# Tuning a nanobody against a HicB antitoxin, swap by swap

The target is a bacterial HicB family antitoxin, part of a type II toxin-antitoxin system. The site on it combines a helix, the loop that follows and a neighbouring patch of strands, with several hydrophobic side chains among acidic ones.

Target sequence: MDFYTTVLRKSGDYWVALCLENGLVGQGDTKDEAIRKLKEAIESFEEELEKDSDVYSAPISIKELHEFLTVEGKEPISEEYELRAVHA

Starting nanobody: DVQLVESGGGLVQAGGSLRLSCAASGFTFEDVLDYWGRQAPGKGREWVSFIIVEIGTPAYASSVKGRFTISRDNAKNTLYLQMNNLKPEDTALYYCAKLTLRGNRLRLSWGQGTQVTVSS

Structure prediction before any mutation:
């Protein structure tokens, strides 16, 4: 269990939390809810990994990070972002 | 490990300018993302600007676009934030962050911040 690098983005009326180490996401009405949902996704993924050694994850690519943060025209997608280290 | 130290904050009159610096030291890793954030008294943290290093194009929060400019000096391993036409609502602790990559491991490092106070 380690710290995960998380980028949060506000999308309309809700937040999306993206884990950069594995590409998993959580969303909710608040930052804390989005992070809680992300932690639940990580826990479910880790349980599947224990059952099936063929389950695989990889860090997101720089292109995926760019697409999460910006439109291809180089404008931010959102008005609000946050970087966090998340312990799970 | 990368250590980040901000400088350049201070007290300035509205309409004035400041240039913040974020000096990085320690082991050299591949830089992925450079970031400036701020936190005003009694408020949550707010992003100001970021740059994805490989792409090179910066992004800005709408509240600062046109007034603030992020830049890098690769020779000095230093990140800058030029702040022009400062307003009282820009008063905050400004901090930098850096996301780096070594092999397949991501590292997020933070500075302690530098205070910017804009008087009316």
């Amino acid at each position: 269990m380690d710290f995960y690098t998380t980028v949060l983005r506000k999308s309309g009326d809700y937040w999306v939390a993206l884990c950069l180490e594995n590409g998993l996401v959580g969303q909710g009405d608040t930052k804390d809810e989005a992070i809680r949902k992300l932690k639940e996704a990580i826990e479910s993924f880790e349980e599947e990994l224990e059952k099936d050694s063929d389950v695989y994850s990889a860090p997101i690519s720089i292109k995926e990070l760019h697409e999460f943060l910006t439109v291809e025209g180089k404008e931010p997608i959102s008005e609000e972002y946050e970087l966090r280290a998340v312990h799970a | 490990d990368v250590q980040l130290v901000e400088s350049g904050g201070g007290l300035v009159q509205a309409g004035g300018s400041l240039r913040l610096s974020c000096a990085a030291s320690g082991f050299t890793f591949e830089d992925v993302l450079d970031y400036w954030g701020r936190q005003a008294p009694g408020k949550g943290r707010e992003w100001v600007s970021f740059i994805i290093v490989e792409i090179g194009t910066p992004a800005y929060a709408s509240s600062v676009k046109g007034r603030f400019t992020i830049s890098r000096d690769n020779a000095k391993n230093t990140l800058y934030l030029q702040m022009n036409n400062l307003k009282p609502e820009d008063t905050a602790l400004y901090y930098c962050a850096k996301l780096t990559l070594r092999g397949n491991r991501l590292r997020l490092s933070w500075g302690q911040g530098t205070q910017v106070t804009v008087s009316s």

Every structure and outcome here is computed, with binding judged by how a prediction model scores the interface and never by experiment. Residues are numbered sequentially along each chain, not by an antibody scheme.

At the start, the binder's CDR2 lies along the target helix that carries I62, L65, H66 and L69. The binder's W47 and F50 meet target Y81, while its L33, Y35, L108 and W110 gather around target L83. A script picks the swaps and applies them to the best design so far.

## V32M

What does V32M do in CDR1? It lowers predicted affinity. The original valine only grazes L65 on the target helix, and with methionine the binder cannot be placed with confidence. The longer side chain may be hard to accommodate, though there is no reliable structure to show it. The starting design stays.

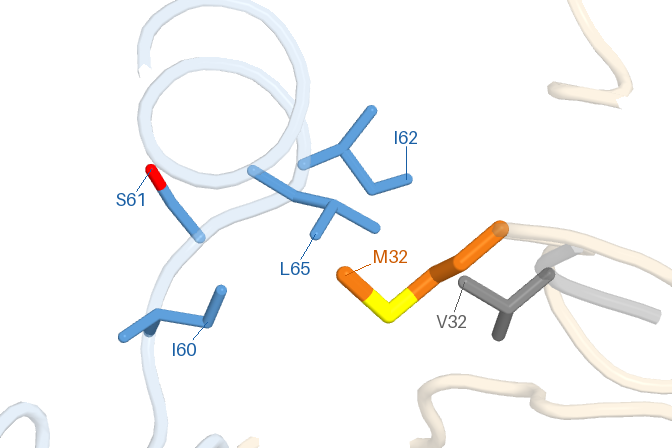
V32M beside target I60, S61, I62 and L65, with the old side chain in gray, the new one in orange and target residues in blue. The close-ups each come from a single predicted structure, whose polar contacts are dashed; the description keeps to bonds found in a majority of the models.

## I52L

Does moving a methyl branch in CDR2, with I52L, matter? Yes, this design is a far better predicted binder. Isoleucine touches target L65, H66 and L69, whereas leucine here rests on H66 alone. Nearby, the binder's I55 and T57 settle against target G73, and T57 hydrogen bonds to its backbone. Other contacts go, including binder L33 with target L83 and binder S62 with target E79.

Leucine's shape may let CDR2 sit better against the loop after the helix. I52L is carried forward.

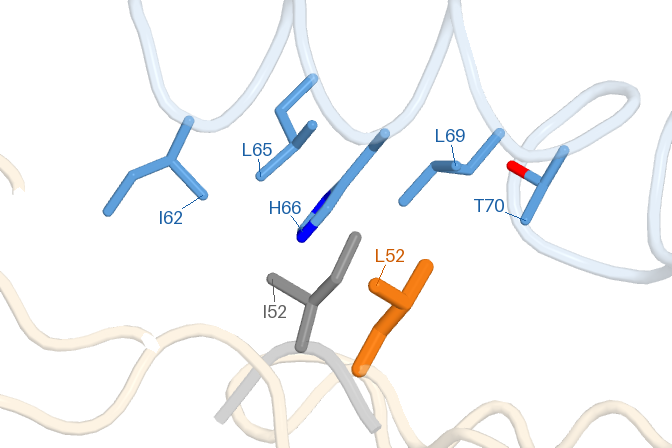
I52L with target I62, L65, H66, L69 and T70.

## R102E

How does a charge reversal in CDR3, R102E, fare? It is far inferior by the score and is dropped. Neither side chain holds a steady contact with the target, although the binder's neighbouring L101 loses touch with target I62. Added negative charge may suit this acidic target poorly, or the loop may shift, but direct contacts do not explain the result.

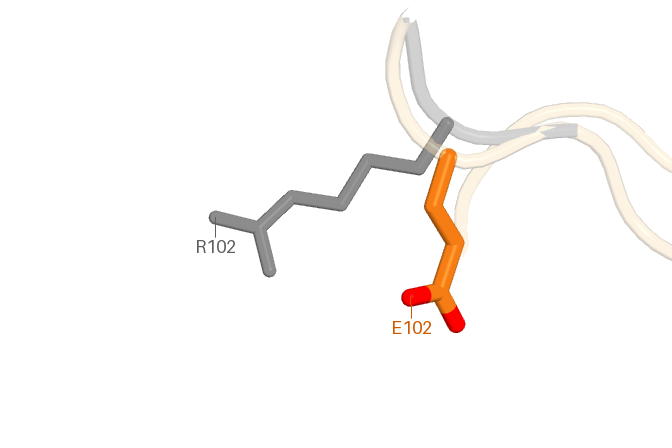
R102E, with no target residue near enough to be drawn.

## V32L+I55E

What comes of changing CDR1 and CDR2 together with V32L+I55E? Predicted affinity is much lower. Beforehand, the binder's V32 rests on target I62, and its I55 on target H66 and G73. Afterwards, no dependable arrangement of the complex emerges. Extra bulk at one position or a charge replacing nonpolar packing at the other could be responsible, and neither swap is kept.

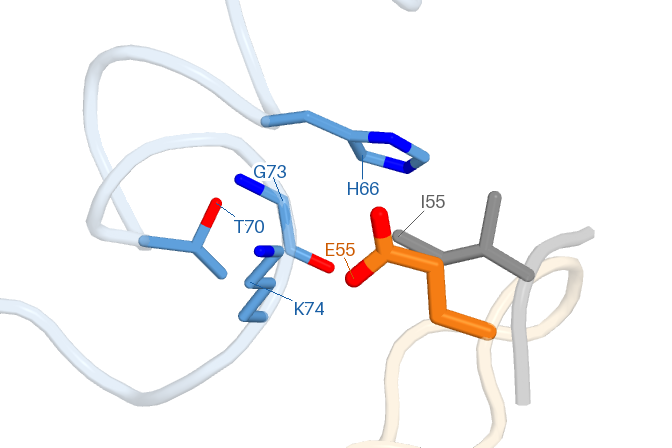
I55E with target H66, T70, G73 and K74.

## L108A

What happens when L108A trims a CDR3 side chain? Predicted affinity is higher. Leucine lies against target T5 and L83, while alanine merely brushes T5. The binder's L99 now reaches target L83 and its E54 meets target H66, although its T57 lets go of target G73.

Removing bulk plausibly lets the neighbours settle around the strand patch. L108A joins I52L in the best design so far.

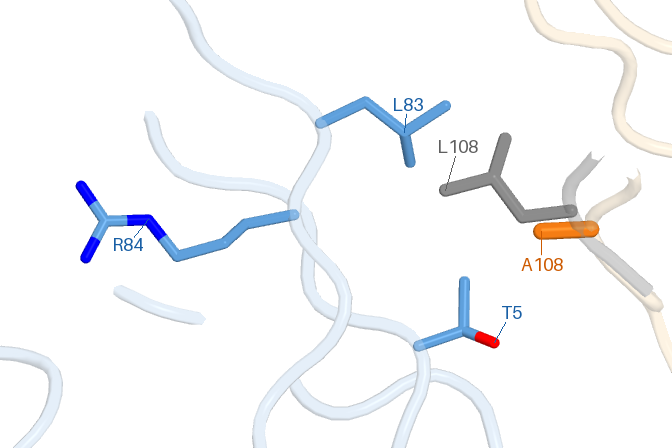
L108A with target T5, L83 and R84.

## F50D

Can aspartate stand in for a CDR2 aromatic, as in F50D? No, the design is a far poorer predicted binder. Phenylalanine spans target L69 and Y81, linking helix and strand, and the aspartate variant has no trustworthy placement. A short, charged group is probably a bad match for this hydrophobic surface, where it would have to shed water for little return. F50 stays.

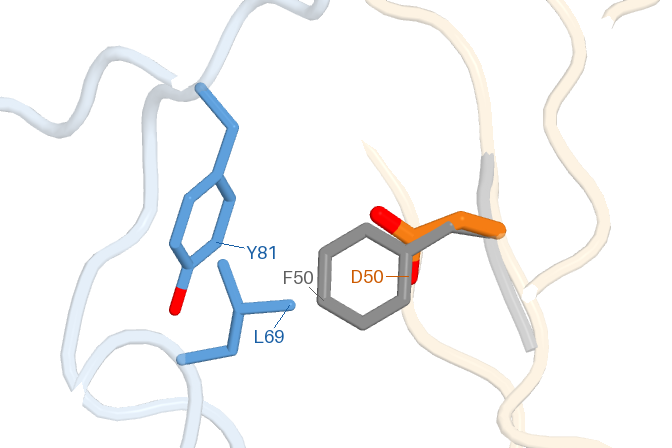
F50D laid onto the earlier design's pose, with target L69 and Y81.

## E30D+L52G

Where does E30D+L52G, shortening side chains in CDR1 and CDR2, lead? To much lower predicted affinity, so both swaps are discarded. The binder's E30 only skims target I62, but its L52 by now sits against target H66 and L69. The variant's position on the target is uncertain. Glycine removes the leucine's packing and loosens the backbone, which makes it the likelier cause, though the pair cannot establish that.

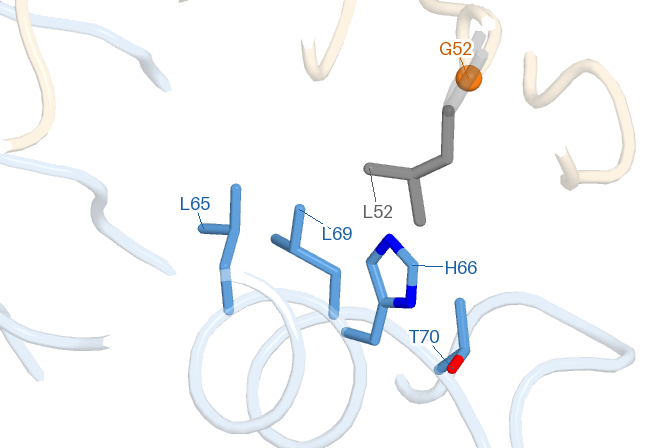
L52G superimposed on the earlier design's pose, with target L65, H66, L69 and T70.

## P58A+R105Q

How about P58A+R105Q, in CDR2 and CDR3? This design is superior by the score. Proline has no lasting target contact, and alanine just reaches target P76. Glutamine lies on target P59, as arginine does before it.

The clearer change is at the binder's T57, which regains its hydrogen bond to the target's G73 backbone and nestles against target T70 and E75. Removing the adjacent proline may free the backbone to allow this, but neither swap is tested alone. Both are carried forward.

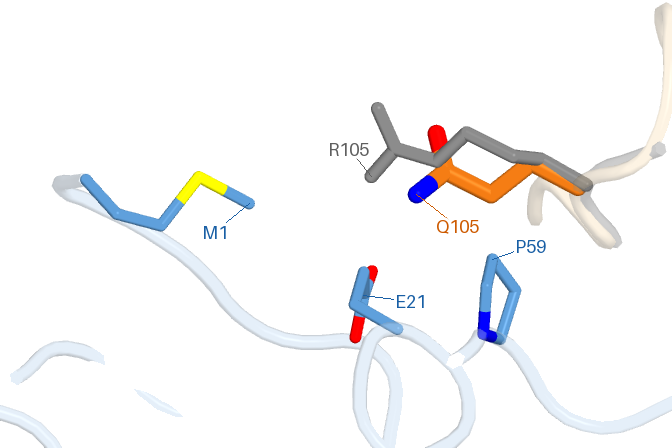
R105Q with target M1, E21 and P59.

## V32L

What does the CDR1 swap V32L do on its own? It makes a much poorer predicted binder. Leucine touches target I62 just as valine does, but the binder's L106 loses its contact with target L65. Together with V32M, this suggests that longer side chains fit badly here. It also means I55E need not have caused the earlier pair's decline. Valine remains.

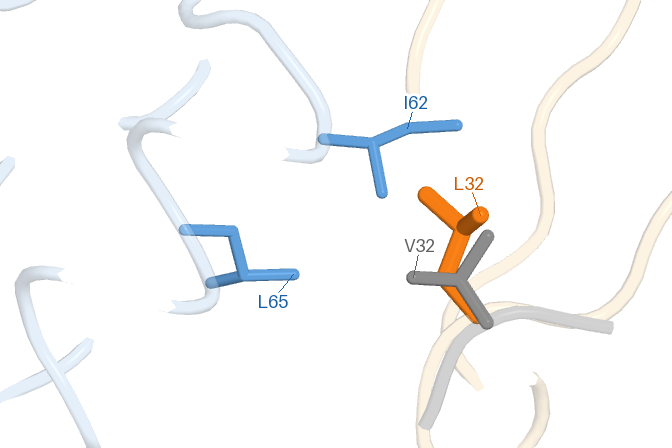
V32L with target I62 and L65.

## A108Q

Is there a place in CDR3 for the polar side chain of A108Q? Apparently not, as predicted affinity is far lower. Glutamine, like alanine, hardly reaches target T5. Meanwhile the binder's Y35 loses its packing on target E82 and its hydrogen bond to the target's L83 backbone. With both leucine and glutamine trailing alanine, small size seems to be what suits this position, and A108 is retained.

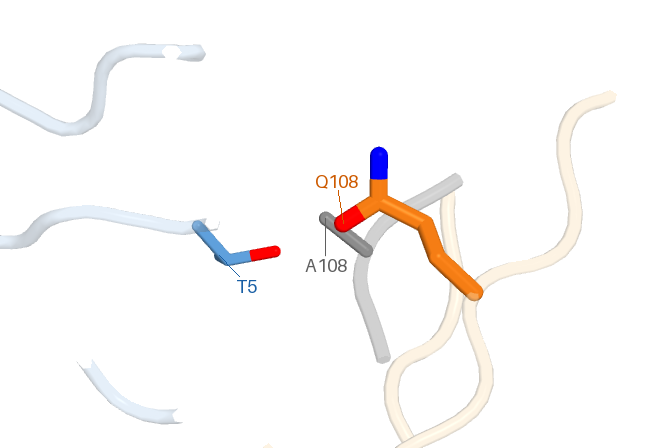
A108Q next to target T5.

## Q105T

Does Q105T, a shorter polar residue in CDR3, make a difference? Predicted affinity is essentially unchanged. Threonine leans on target E21 where glutamine leans on target P59. The binder's R107 gains a salt bridge to target E21, while its L52 slips off target L69. These changes may offset one another, and the best design so far keeps glutamine.

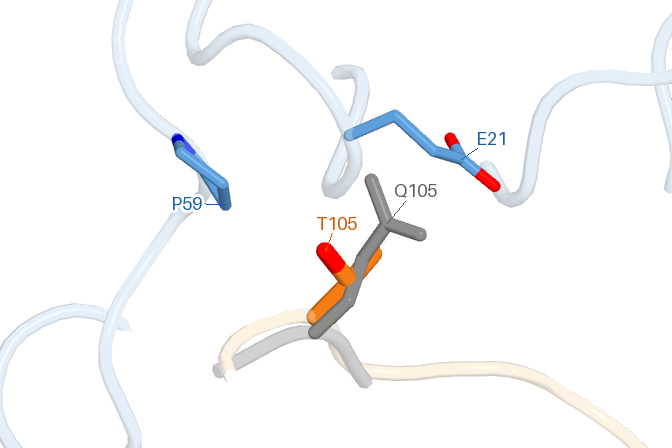
Q105T with target E21 and P59.

## F50V+A59I

What if F50V+A59I shrinks one CDR2 side chain and enlarges another? The result is inferior by the score and is set aside. Valine makes none of phenylalanine's contacts with target L69 and Y81. Isoleucine keeps alanine's contact with target P76 and adds Y81, but the binder's L52 also leaves target L69. Isoleucine may partly cover for the missing ring on the strand side while leaving the helix less well packed.

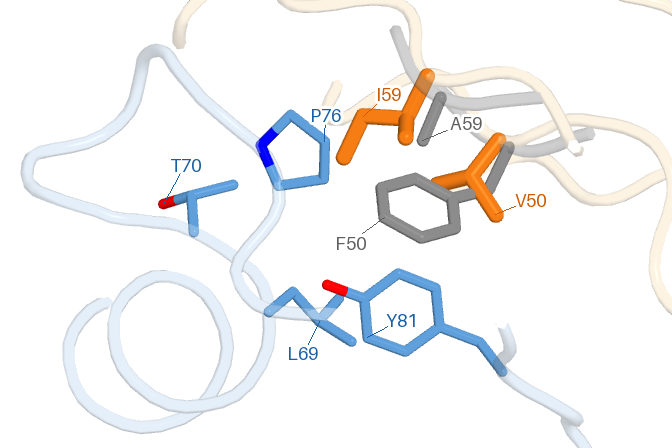
F50V+A59I with target L69, T70, P76 and Y81.

## L101I

How does CDR3 respond to L101I? The two designs are about level by the score. Isoleucine rests against target I62, which leucine only brushes, and no other contacts change. Closer contact at this spot brings no clear predicted benefit, so leucine stays.

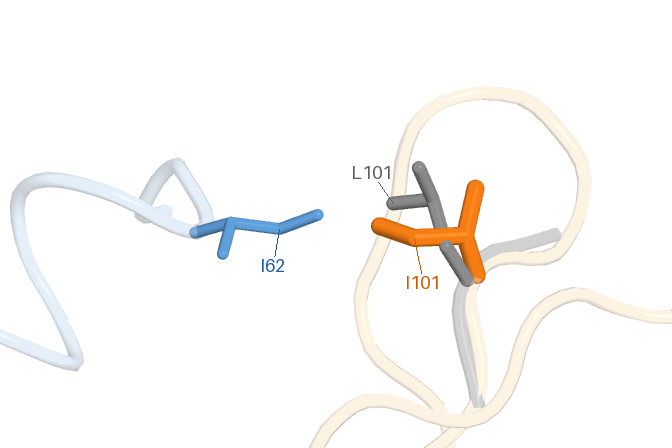
L101I beside target I62.

## L99P

What is the effect of L99P, near the start of CDR3? Predicted affinity is much lower, and the swap is rejected. Proline still touches target L20 and L83, as leucine does. Over in CDR2, however, the binder's L52 parts from target L69, and its T57 from target T70 and E75. Proline restricts the backbone and lacks an amide hydrogen, so it may distort CDR3 and shift how the whole binder sits.

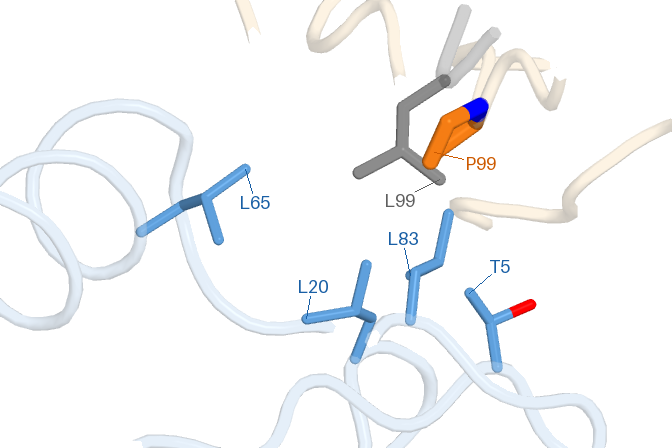
L99P with target T5, L20, L65 and L83.

## T57S

Does it matter if T57S takes a methyl group from CDR2? It does: the design is far inferior by the score. Serine keeps the hydrogen bond to the target's G73 backbone and adds one to that of K74, but it loses threonine's packing on target T70 and E75. The binder's R45 also comes close to the like-charged target R84. A snug fit against this loop seems to be worth more than extra hydrogen bonding, and T57 is kept.

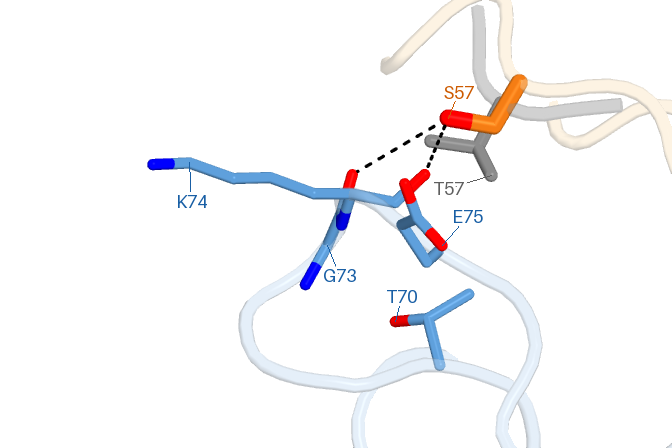
T57S with target T70, G73, K74 and E75.

## N104S

What about N104S, exchanging small polar residues in CDR3? It gives a far poorer predicted binder, so asparagine stays. Asparagine lightly touches target P59 and I60, and serine lightly touches only P59. So small a change in contacts does not explain so large a drop.

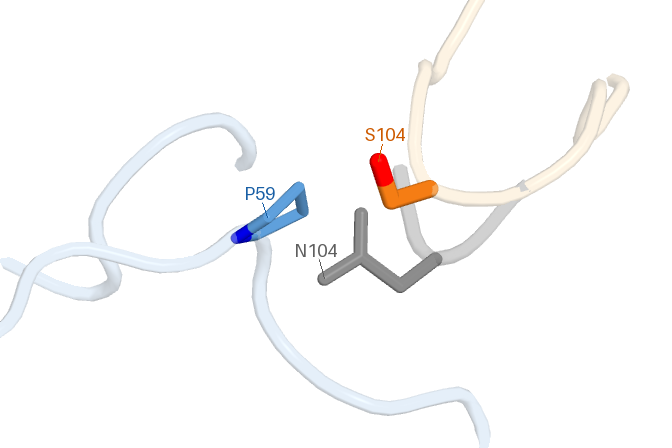
N104S near target P59.

## L52D

How does the design take to an acidic residue in CDR2 through L52D? Its predicted affinity is far lower. Aspartate hydrogen bonds to target H66 but gives up leucine's packing on both H66 and L69, and the binder's T57 comes away from target T70 and E75. The polar bond probably cannot repay the loss of nonpolar cover on the helix. Leucine holds its place.

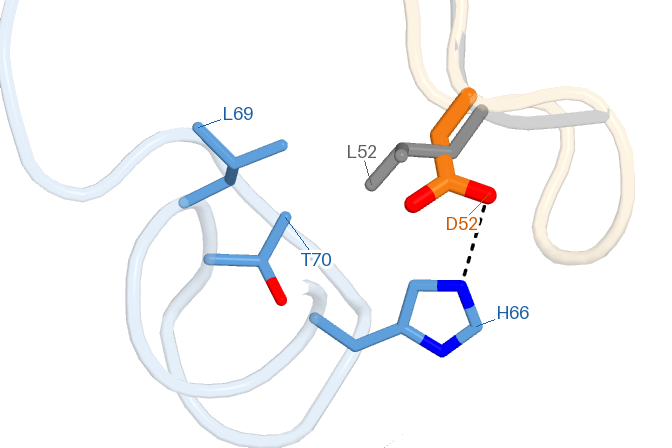
L52D with target H66, L69 and T70.

## F50N

Would a neutral polar side chain serve in CDR2, as in F50N? No, this design is far inferior by the score and is dropped. Phenylalanine covers target L69 and Y81, whereas the asparagine variant cannot be positioned reliably. Charge alone is therefore unlikely to explain F50D. Every replacement tried here is consistent with a need for a large hydrophobic side chain.

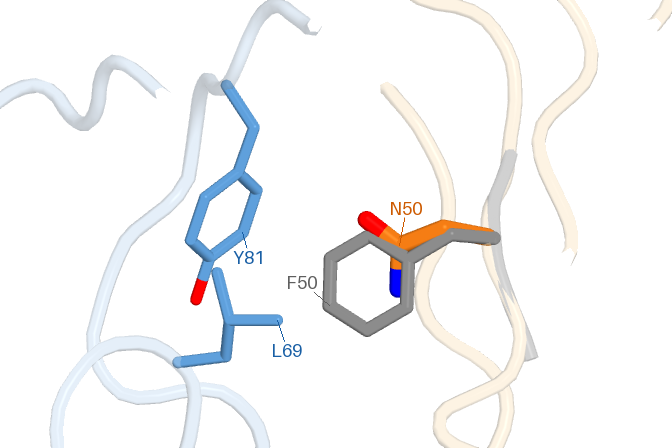
F50N overlaid on the earlier design's pose, with target L69 and Y81.

## L99K+N104W

What follows when L99K+N104W adds a charge and a large ring to CDR3? The design is a much poorer predicted binder and is not kept. The binder's L99 normally lies on target L20 and L83, and its N104 skirts target P59 and I60. With both replaced, the model finds no convincing complex. Lysine probably suits the leucine patch badly, but both positions are sensitive to single swaps, so either could be responsible.

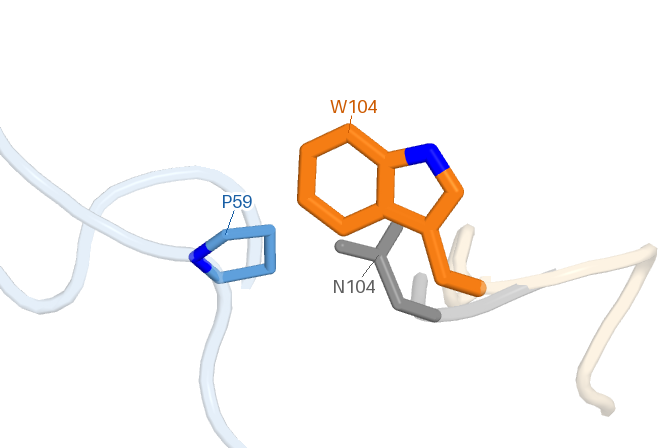
N104W placed on the earlier design's pose, with target P59.

## The resulting design: I52L+P58A+R105Q+L108A

The best design overall carries I52L+P58A+R105Q+L108A. Its predicted affinity is far higher than that of the starting nanobody, and its interface is modelled with confidence.

Final sequence: DVQLVESGGGLVQAGGSLRLSCAASGFTFEDVLDYWGRQAPGKGREWVSFILVEIGTAAYASSVKGRFTISRDNAKNTLYLQMNNLKPEDTALYYCAKLTLRGNQLRASWGQGTQVTVSS

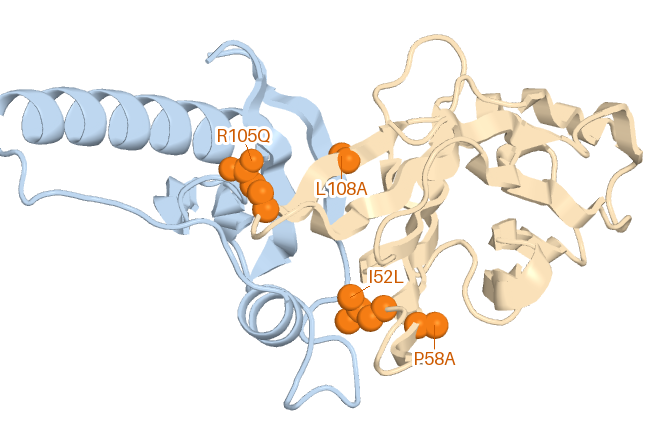
The whole final complex, with the target in pale blue, the binder in pale orange and the side chains that differ from the start as orange spheres.

## What this target wants from a binder

Along the target helix, the predictions favor hydrophobic side chains of particular shapes. The binder's F50 bridges target L69 and Y81, its L52 covers target H66 and L69, and its compact V32 sits on target I62. At the following loop, they favor threonine at binder position 57, which combines packing on target T70 and E75 with a hydrogen bond to the G73 backbone.

On the strand side, the favored design surrounds target L83 with the binder's Y35, L99 and W110, and lays its W47 on target E80 and Y81. A small alanine does best at binder position 108. There is some latitude elsewhere in CDR3, where position 101 accepts leucine or isoleucine and position 105 glutamine or threonine.

On the binder, the predictions argue against small polar residues at 50, aspartate at 52, serine at 57, longer side chains at 32 or 108, and proline at 99. They also favor keeping R102 and N104 over the replacements tried, even though these residues make little or no contact with the target.